Scientist: How does a nanobody grip a surface where acidic side chains, which favor water, lie beside greasy ones and exposed backbone? That is the problem at this site on an NAD(P)H-binding protein from Actinomycetota.

Target sequence: MSRVIIFGGHGKVALLASPLLVANGHQVTAVIRNPDHVDEVAASGATPVVADVEKLDVEALTELVQGNDIVVWSAGAGGGNPARTRAVDQVAAIASMDAAVAAGIKRYVMVSYLVVRRGFDLGG

Starting nanobody, numbered sequentially along its chain: QVQLVESGGGLVQAGGSLRLSCAASGSSGPLNLMGWYRQAPGKQREVVATSIGAHNLYYADSVKGRFTISRDNDKNTVDLQMNNLKPEDTADYYCRALNFWPEDGYSRYWGQGTQVTVSS

The predicted pose of the binder on its target:
């Protein structure tokens, strides 16, 4: 039994993954921004937590992820304005990685869209 | 404004039990995270146990199997049942609460603490 926390918990990937993880005896916490999605997330068997992760500092993110075995970053994986959303998602994703390290979590999974013709070296 | 008030601390012999309780007042909605931290003399504050909602529970390795966190939604309380206490459990114990509501950002709250002393 693993404890999984998913950022972007109402995204397409999360809604597909959560019931499978729960059916295999795992605990899933799904972090969502929009409280209107609480019922759908709960129906998948995940525990919804409503939070705007972009407003949380590393200390708050650490407390949010504490006790999980795996952090899954799936935020922005179906979003509207990819270019602008991507820059903000990178800052939040880095903060969540720092939080995972601070909480002693050893597995971090980042869900990325296949972006055809985008190179890995997008500034680095 | 949320206020957290702890109770149940005291002096107990090693092997004994105590139950800590924390009551939250002044909250207009549910608190996402409630839990317990502790600080021993000369050490930094460390997490003991937390609850996110009713179901996502965390325990520090040093207390697993001995401590049990529970919430009472009707009373807006979080309790820590501490069994098989050891001298190294001696510390000030603090109630902690977080609210992650998107419209207001997040809020963090500490109680004033309750002392637990475990004698050999």
């Amino acid at each position: 039994m693993s404890r999984v926390i998913i950022f972007g918990g109402h995204g397409k990937v999360a809604l597909l993954a959560s019931p499978l993880l729960v059916a295999n005896g795992h605990q899933v916490t799904a972090v969502i921004r929009n409280p209107d999605h609480v019922d759908e997330v709960a129906a998948s068997g995940a525990t919804p937590v409503v939070a705007d992760v972009e407003k949380l500092d590393v200390e708050a993110l650490t407390e949010l992820v504490q006790g999980n075995d795996i952090v899954v970053w799936s935020a922005g994986a179906g979003g509207g304005n990819p270019a602008r959303t991507r820059a903000v998602d990178q800052v939040a994703a880095i903060a969540s990685m720092d939080a995972a390290v601070a909480a002693g979590i050893k597995r971090y999974v980042m869900v990325s869209y296949l972006v055809v013709r985008r190179g890995f070296d997008l500034g680095g | 404004q949320v206020q957290l008030v702890e109770s149940g601390g005291g002096l107990v012999q090693a092997g004994g039990s105590l139950r800590l309780s924390c009551a939250a007042s002044g909250s207009s909605g549910p608190l996402n995270l409630m839990g317990w931290y502790r600080q021993a003399p000369g050490k930094q504050r460390e997490v003991v146990a937390t609850s996110i909602g009713a179901h996502n529970l965390y325990y520090a390795d040093s207390v697993k199997g001995r401590f049990t966190i529970s919430r009472d939604n009707d009373k807006n309380t979080v309790d820590l049942q501490m069994n098989n206490l050891k001298p190294e459990d001696t510390a000030d114990y603090y109630c902690r609460a977080l609210n992650f509501w998107p419209e207001d950002g997040y809020s963090r709250y500490w109680g004033q603490g309750t002392q637990v002393t475990v004698s050999s």

Colleague: It has to cover nonpolar surface while giving buried polar groups new partners. All structures and binding outcomes here are computational estimates, and none has been measured. Each round mutates the parent, meaning the best design so far, and is judged against it.

Scientist: What does L98S do in CDR3?

Colleague: Predicted binding is about the same, so the parent stays. Leucine rests against target E63, whereas serine hydrogen-bonds to it. Binder Y106 also gains a hydrogen bond to E63, but binder R96 loses its salt bridge to target E59. The gains and losses may cancel.

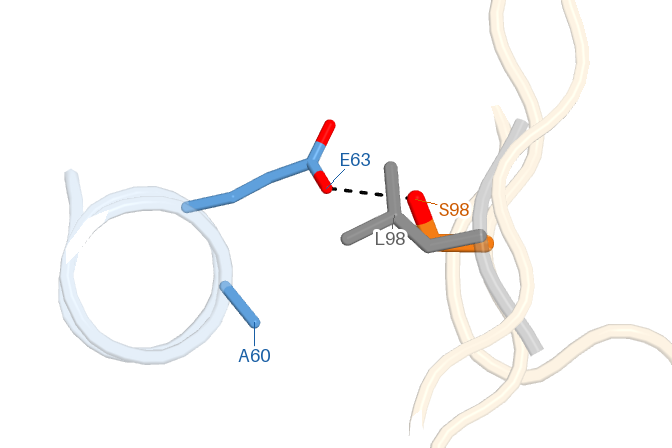
L98S near target A60 and E63, with the old side chain gray, the new one orange and target residues blue. Here and below, any dashes link polar atoms that lie close in one sampled model; the description keeps to bonds found in a majority of the models.

Scientist: And Y58H+L98F, in CDR2 and CDR3?

Colleague: That pair is predicted to bind more weakly. Histidine keeps tyrosine's contacts with target Q66 and G67, and phenylalanine touches target A60 as well as E63. These contacts don't explain the decline.

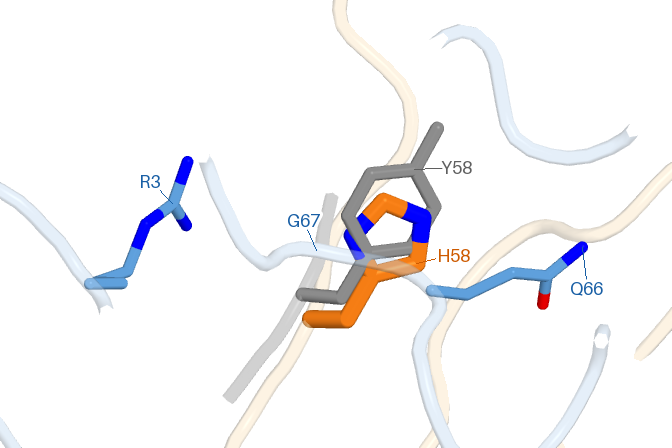
Y58H beside target R3, Q66 and G67.

Scientist: How about W101Y+Y106S, both in CDR3?

Colleague: They are predicted to strengthen binding, and this becomes the parent. Tryptophan only grazes target V50, while tyrosine lies against V50, A51 and D52. Serine gives up Y106's packing on target K55, L56 and A60 and its hydrogen bond to D57. The smaller ring at 101 may fit better, but neither mutation can be credited alone.

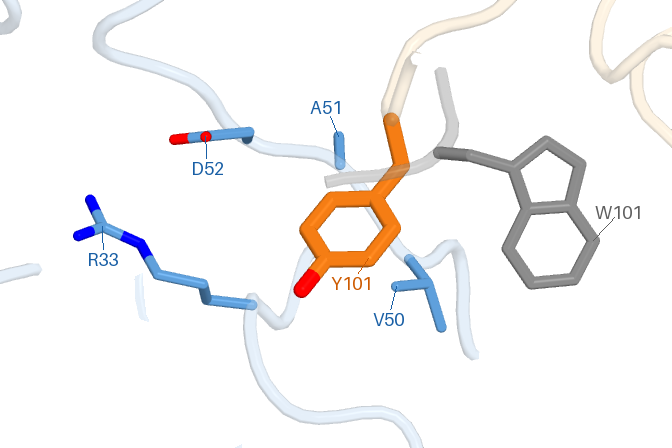
W101Y with target R33, V50, A51 and D52.

Scientist: What follows from L33I+N99D, in CDR1 and CDR3?

Colleague: Binding becomes less likely, by the model. Residue 33 shifts from target E63 to L64. Binder I52 loses target V49 and L64, and binder L57 loses its backbone hydrogen bond to target R3. Residue 99 has no stable contact either way. Isoleucine's branching may disturb its neighbors, or aspartate may be repelled by this acidic surface.

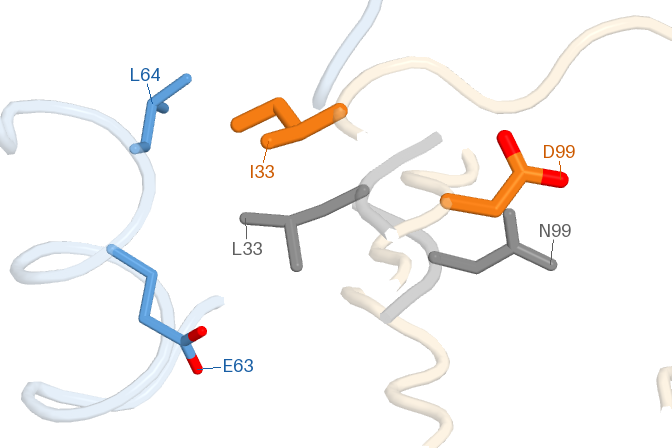
L33I+N99D with target E63 and L64.

Scientist: What about Y58M+F100I, in CDR2 and CDR3?

Colleague: It is predicted to bind far more weakly. In the parent, Y58 covers target Q66 and G67, while F100 nestles among target V49, A51, L56 and L64 and bonds backbone to backbone with D52. The mutant cannot be placed reliably, so its contacts are unknown. Flat rings may supply packing that these replacements cannot.

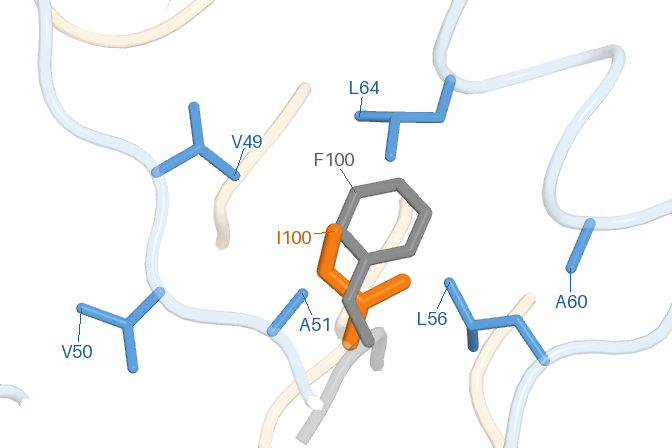
F100I among target V49, V50, A51, L56, A60 and L64.

Scientist: And N56E alone, in CDR2?

Colleague: The model predicts weaker binding. Asparagine's hydrogen bond to target T29 gives way to a backbone bond with target R3. Binder H55 and L57 gain contacts, but binder L33, I52 and Y101 lose packing. The longer, charged side chain seems to shift the whole fit.

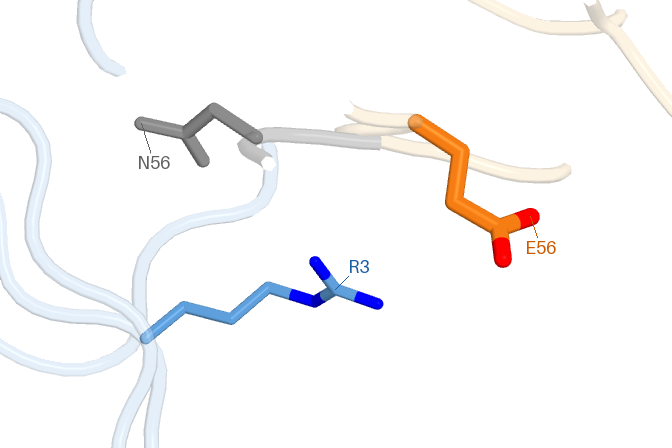
N56E near target R3, with the old binder laid onto the new pose.

Scientist: What happens with R108K, in CDR3?

Colleague: This design is predicted to bind more tightly and takes over as parent. Lysine keeps arginine's salt bridges to target D57 and E59 and adds packing against E59. Both are positive, so lysine's slimmer tip probably fits these carboxylates better.

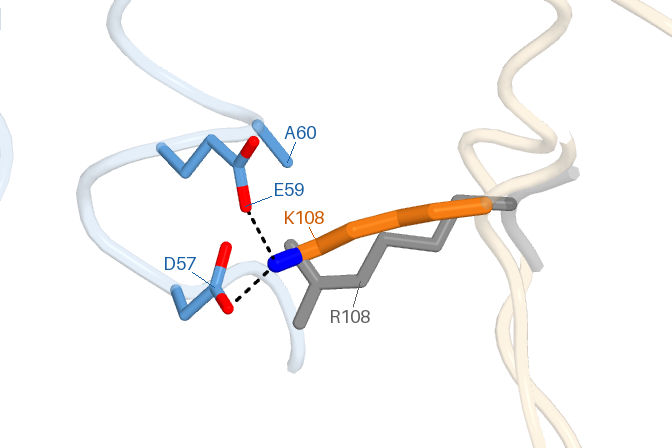
R108K beside target D57, E59 and A60.

Scientist: How does L57W+F100Y fare, in CDR2 and CDR3?

Colleague: It is less likely to bind, by the model. Residue 57 keeps its backbone bond to target R3, tyrosine keeps phenylalanine's contacts, and binder Y101 gains a hydrogen bond to target R33's backbone. The contacts leave the result unexplained, although a hydroxyl among greasy residues could be costly.

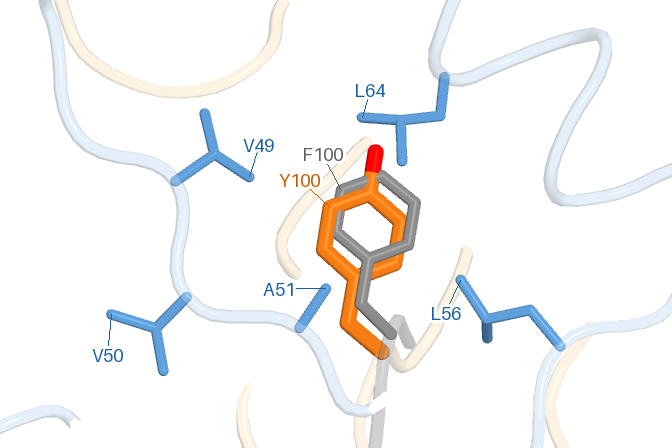
F100Y with target V49, V50, A51, L56 and L64.

Scientist: And R96G+F100W, within CDR3?

Colleague: Predicted binding is much weaker. Glycine removes the salt bridges to target E59 and E63, and binder K108 loses its bridge to target D57. Tryptophan retains the nonpolar contacts but not the backbone bond to target D52. Lost charge pairing and an oversized ring may both contribute.

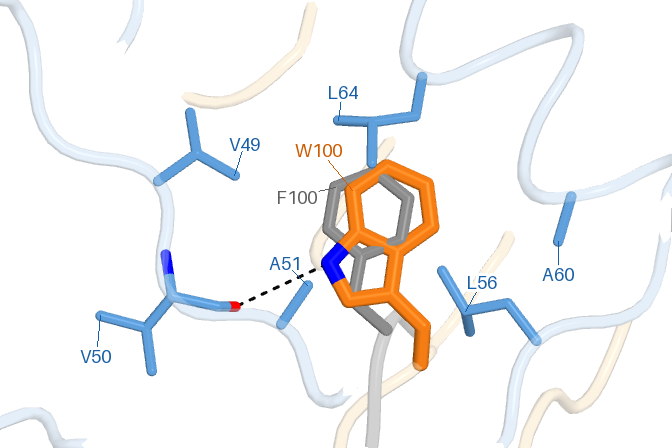
F100W amid target V49, V50, A51, L56, A60 and L64.

Scientist: What does the round with Y58S+F100Y show?

Colleague: The model makes binding far less likely. No trustworthy arrangement emerges, so the fate of the parent's contacts is unclear. F100Y does less harm alongside L57W, which suggests that removing the ring over target Q66 and G67 matters.

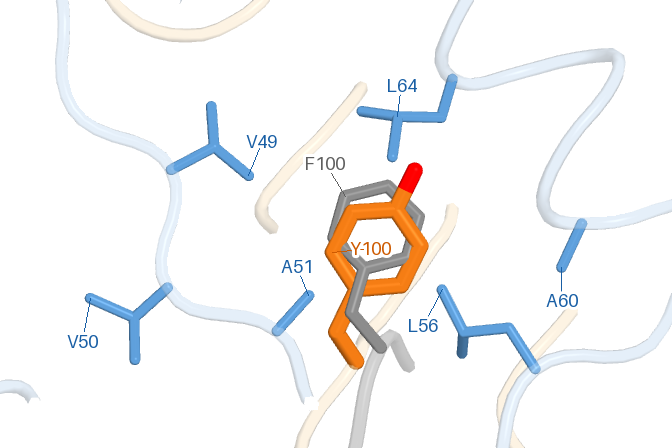
F100Y near target V49, V50, A51, L56, A60 and L64.

Scientist: And N99Y+K108R, in CDR3?

Colleague: Together they are predicted to weaken binding. Tyrosine, like asparagine, merely brushes target L56. Arginine keeps the salt bridges but loses lysine's packing on target E59, and binder H55 loses its backbone bond to target Q27. That fits the earlier preference for lysine, though N99Y may contribute.

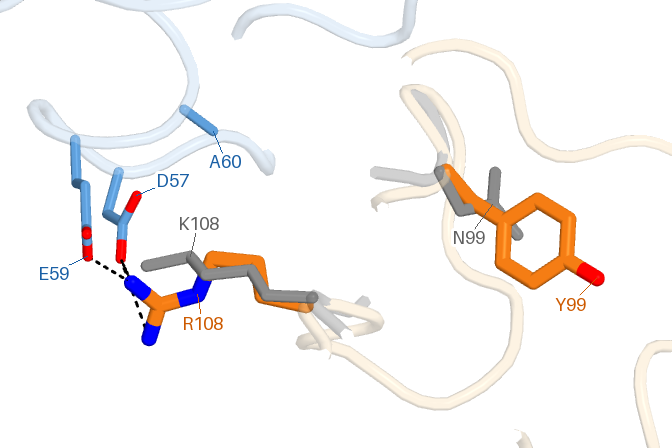
N99Y+K108R with target D57, E59 and A60.

Scientist: What of L98M+Y101D, in the same loop?

Colleague: This variant is predicted to bind more weakly. Methionine covers target A60 and E63, as leucine does. Aspartate scarcely reaches target V50, where tyrosine packs, and binder F100 loses its backbone bond to target D52. New contacts from binder P102 and E103 apparently don't compensate. A ring at 101 may help seat the loop.

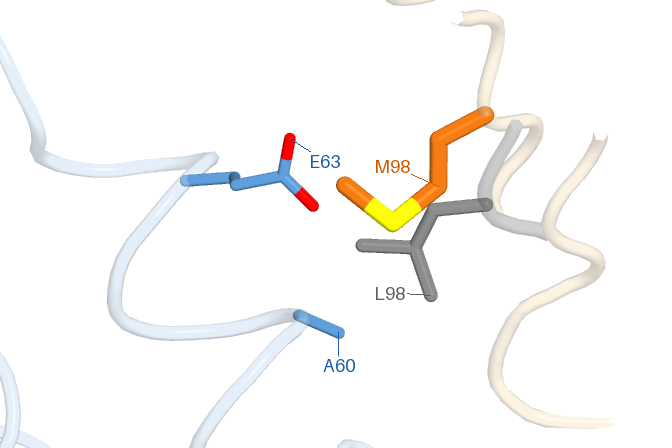
L98M beside target A60 and E63.

Scientist: How about N32Q+S107D, in CDR1 and CDR3?

Colleague: The prediction is tighter binding, so both mutations join the parent. Asparagine hardly meets target V50, whereas glutamine, a carbon longer, hydrogen-bonds to its backbone. Residue 107 makes no lasting contact before or after. Extra reach is a plausible explanation, but an indirect effect of S107D remains possible.

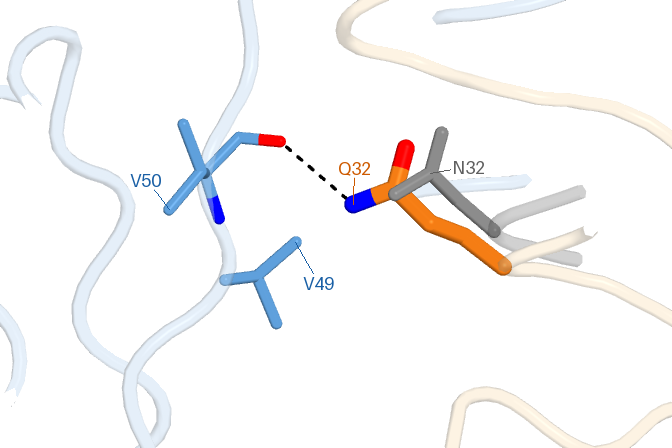
N32Q with target V49 and V50.

Scientist: And Y58A+F100Y?

Colleague: They are predicted to weaken binding greatly. Alanine keeps target G67 but loses Q66. Tyrosine hydrogen-bonds to the backbone of target A60 and L64 and loses the bond to D52. Although other contacts form, binder Q32, I52 and H55 lose their holds on target V50, L64 and Q27, respectively. New hydrogen bonds may come at the price of a poorer overall fit.

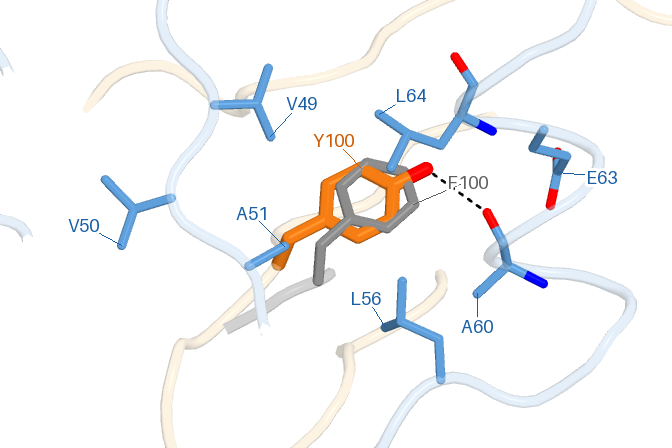
F100Y among target V49, V50, A51, L56, A60, E63 and L64.

Scientist: What does R96L+S106R do in CDR3?

Colleague: It makes binding less likely, by the model. Leucine only skims target E63, where arginine bridges to E59 and E63, and binder K108 again loses target D57. Arginine at 106, like serine, finds no steady partner. Net charge is unchanged, so where the charge sits appears to matter.

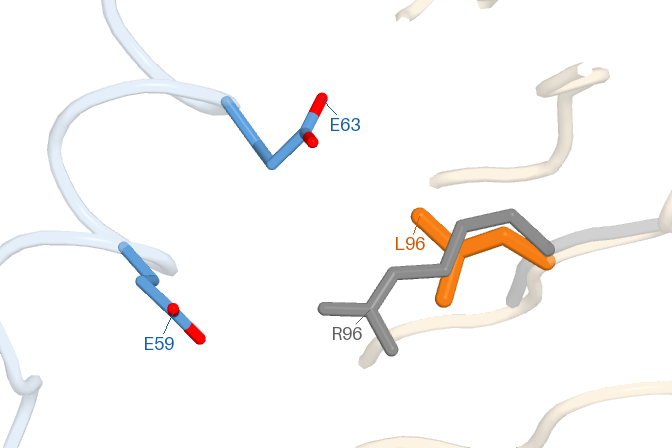
R96L beside target E59 and E63.

Scientist: And Q32M+N56Q, in CDR1 and CDR2?

Colleague: Weaker binding is predicted. Methionine leans on target V49 but cannot donate glutamine's hydrogen bond to the V50 backbone. Residue 56 keeps its bond to target T29 and trades Q27 for the backbone of L64 and Q66, while binder L57 loses its bond to target R3. Either mutation could be responsible.

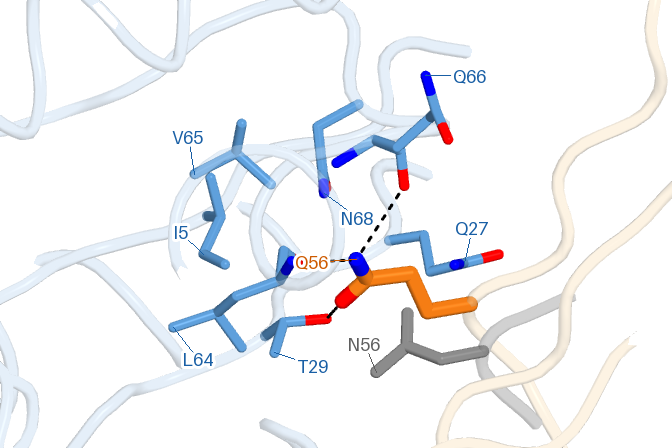
N56Q with target I5, Q27, T29, L64, V65, Q66 and N68.

Scientist: Which design comes out best overall?

Colleague: The one carrying N32Q+W101Y+Y106S+S107D+R108K. It is predicted to bind far more tightly than the starting nanobody, and its interface is modelled with confidence.

Final sequence: QVQLVESGGGLVQAGGSLRLSCAASGSSGPLQLMGWYRQAPGKQREVVATSIGAHNLYYADSVKGRFTISRDNDKNTVDLQMNNLKPEDTADYYCRALNFYPEDGSDKYWGQGTQVTVSS

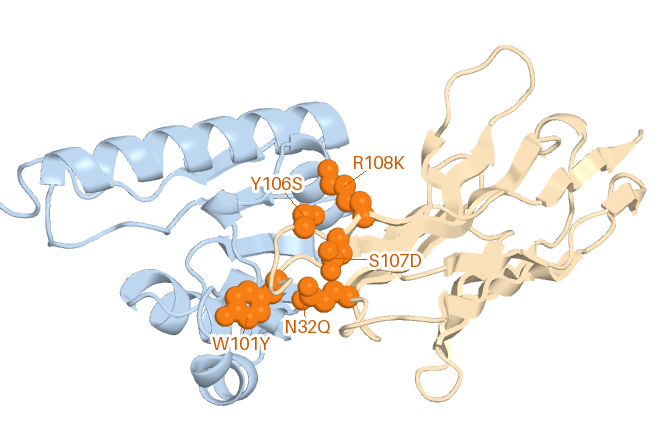
The final complex, with the target pale blue, the binder pale orange and side chains that differ from the start as orange spheres.

Scientist: So what does this target want from a binder?

Colleague: The predictions favor positive charges placed directly against its acids: arginine at binder position 96 for target E59 and E63, and lysine at 108 for target D57 and E59. They also favor rings of suitable size: phenylalanine at 100 against target A51, L56 and L64, with its backbone bonded to D52; tyrosine at 101 over target P35, V50 and A51; and tyrosine at 58 over target Q66 and G67.

Neutral amides seem to need matching reach, with glutamine at 32 for the target's V50 backbone and asparagine at 56 for target Q27 and T29. Around them, binder L33, I52 and L98 pack against the target helix bearing E63 and L64, framework Y37 hydrogen-bonds to that E63, and binder H55 and L57 supply backbone bonds.

The predictions discourage removing the charge at 96, lengthening residue 56, putting aspartate at 101, or replacing Y58 and F100, especially together. Most of these preferences come from paired mutations, so the best-isolated lessons are lysine over arginine at 108 and asparagine over glutamate at 56.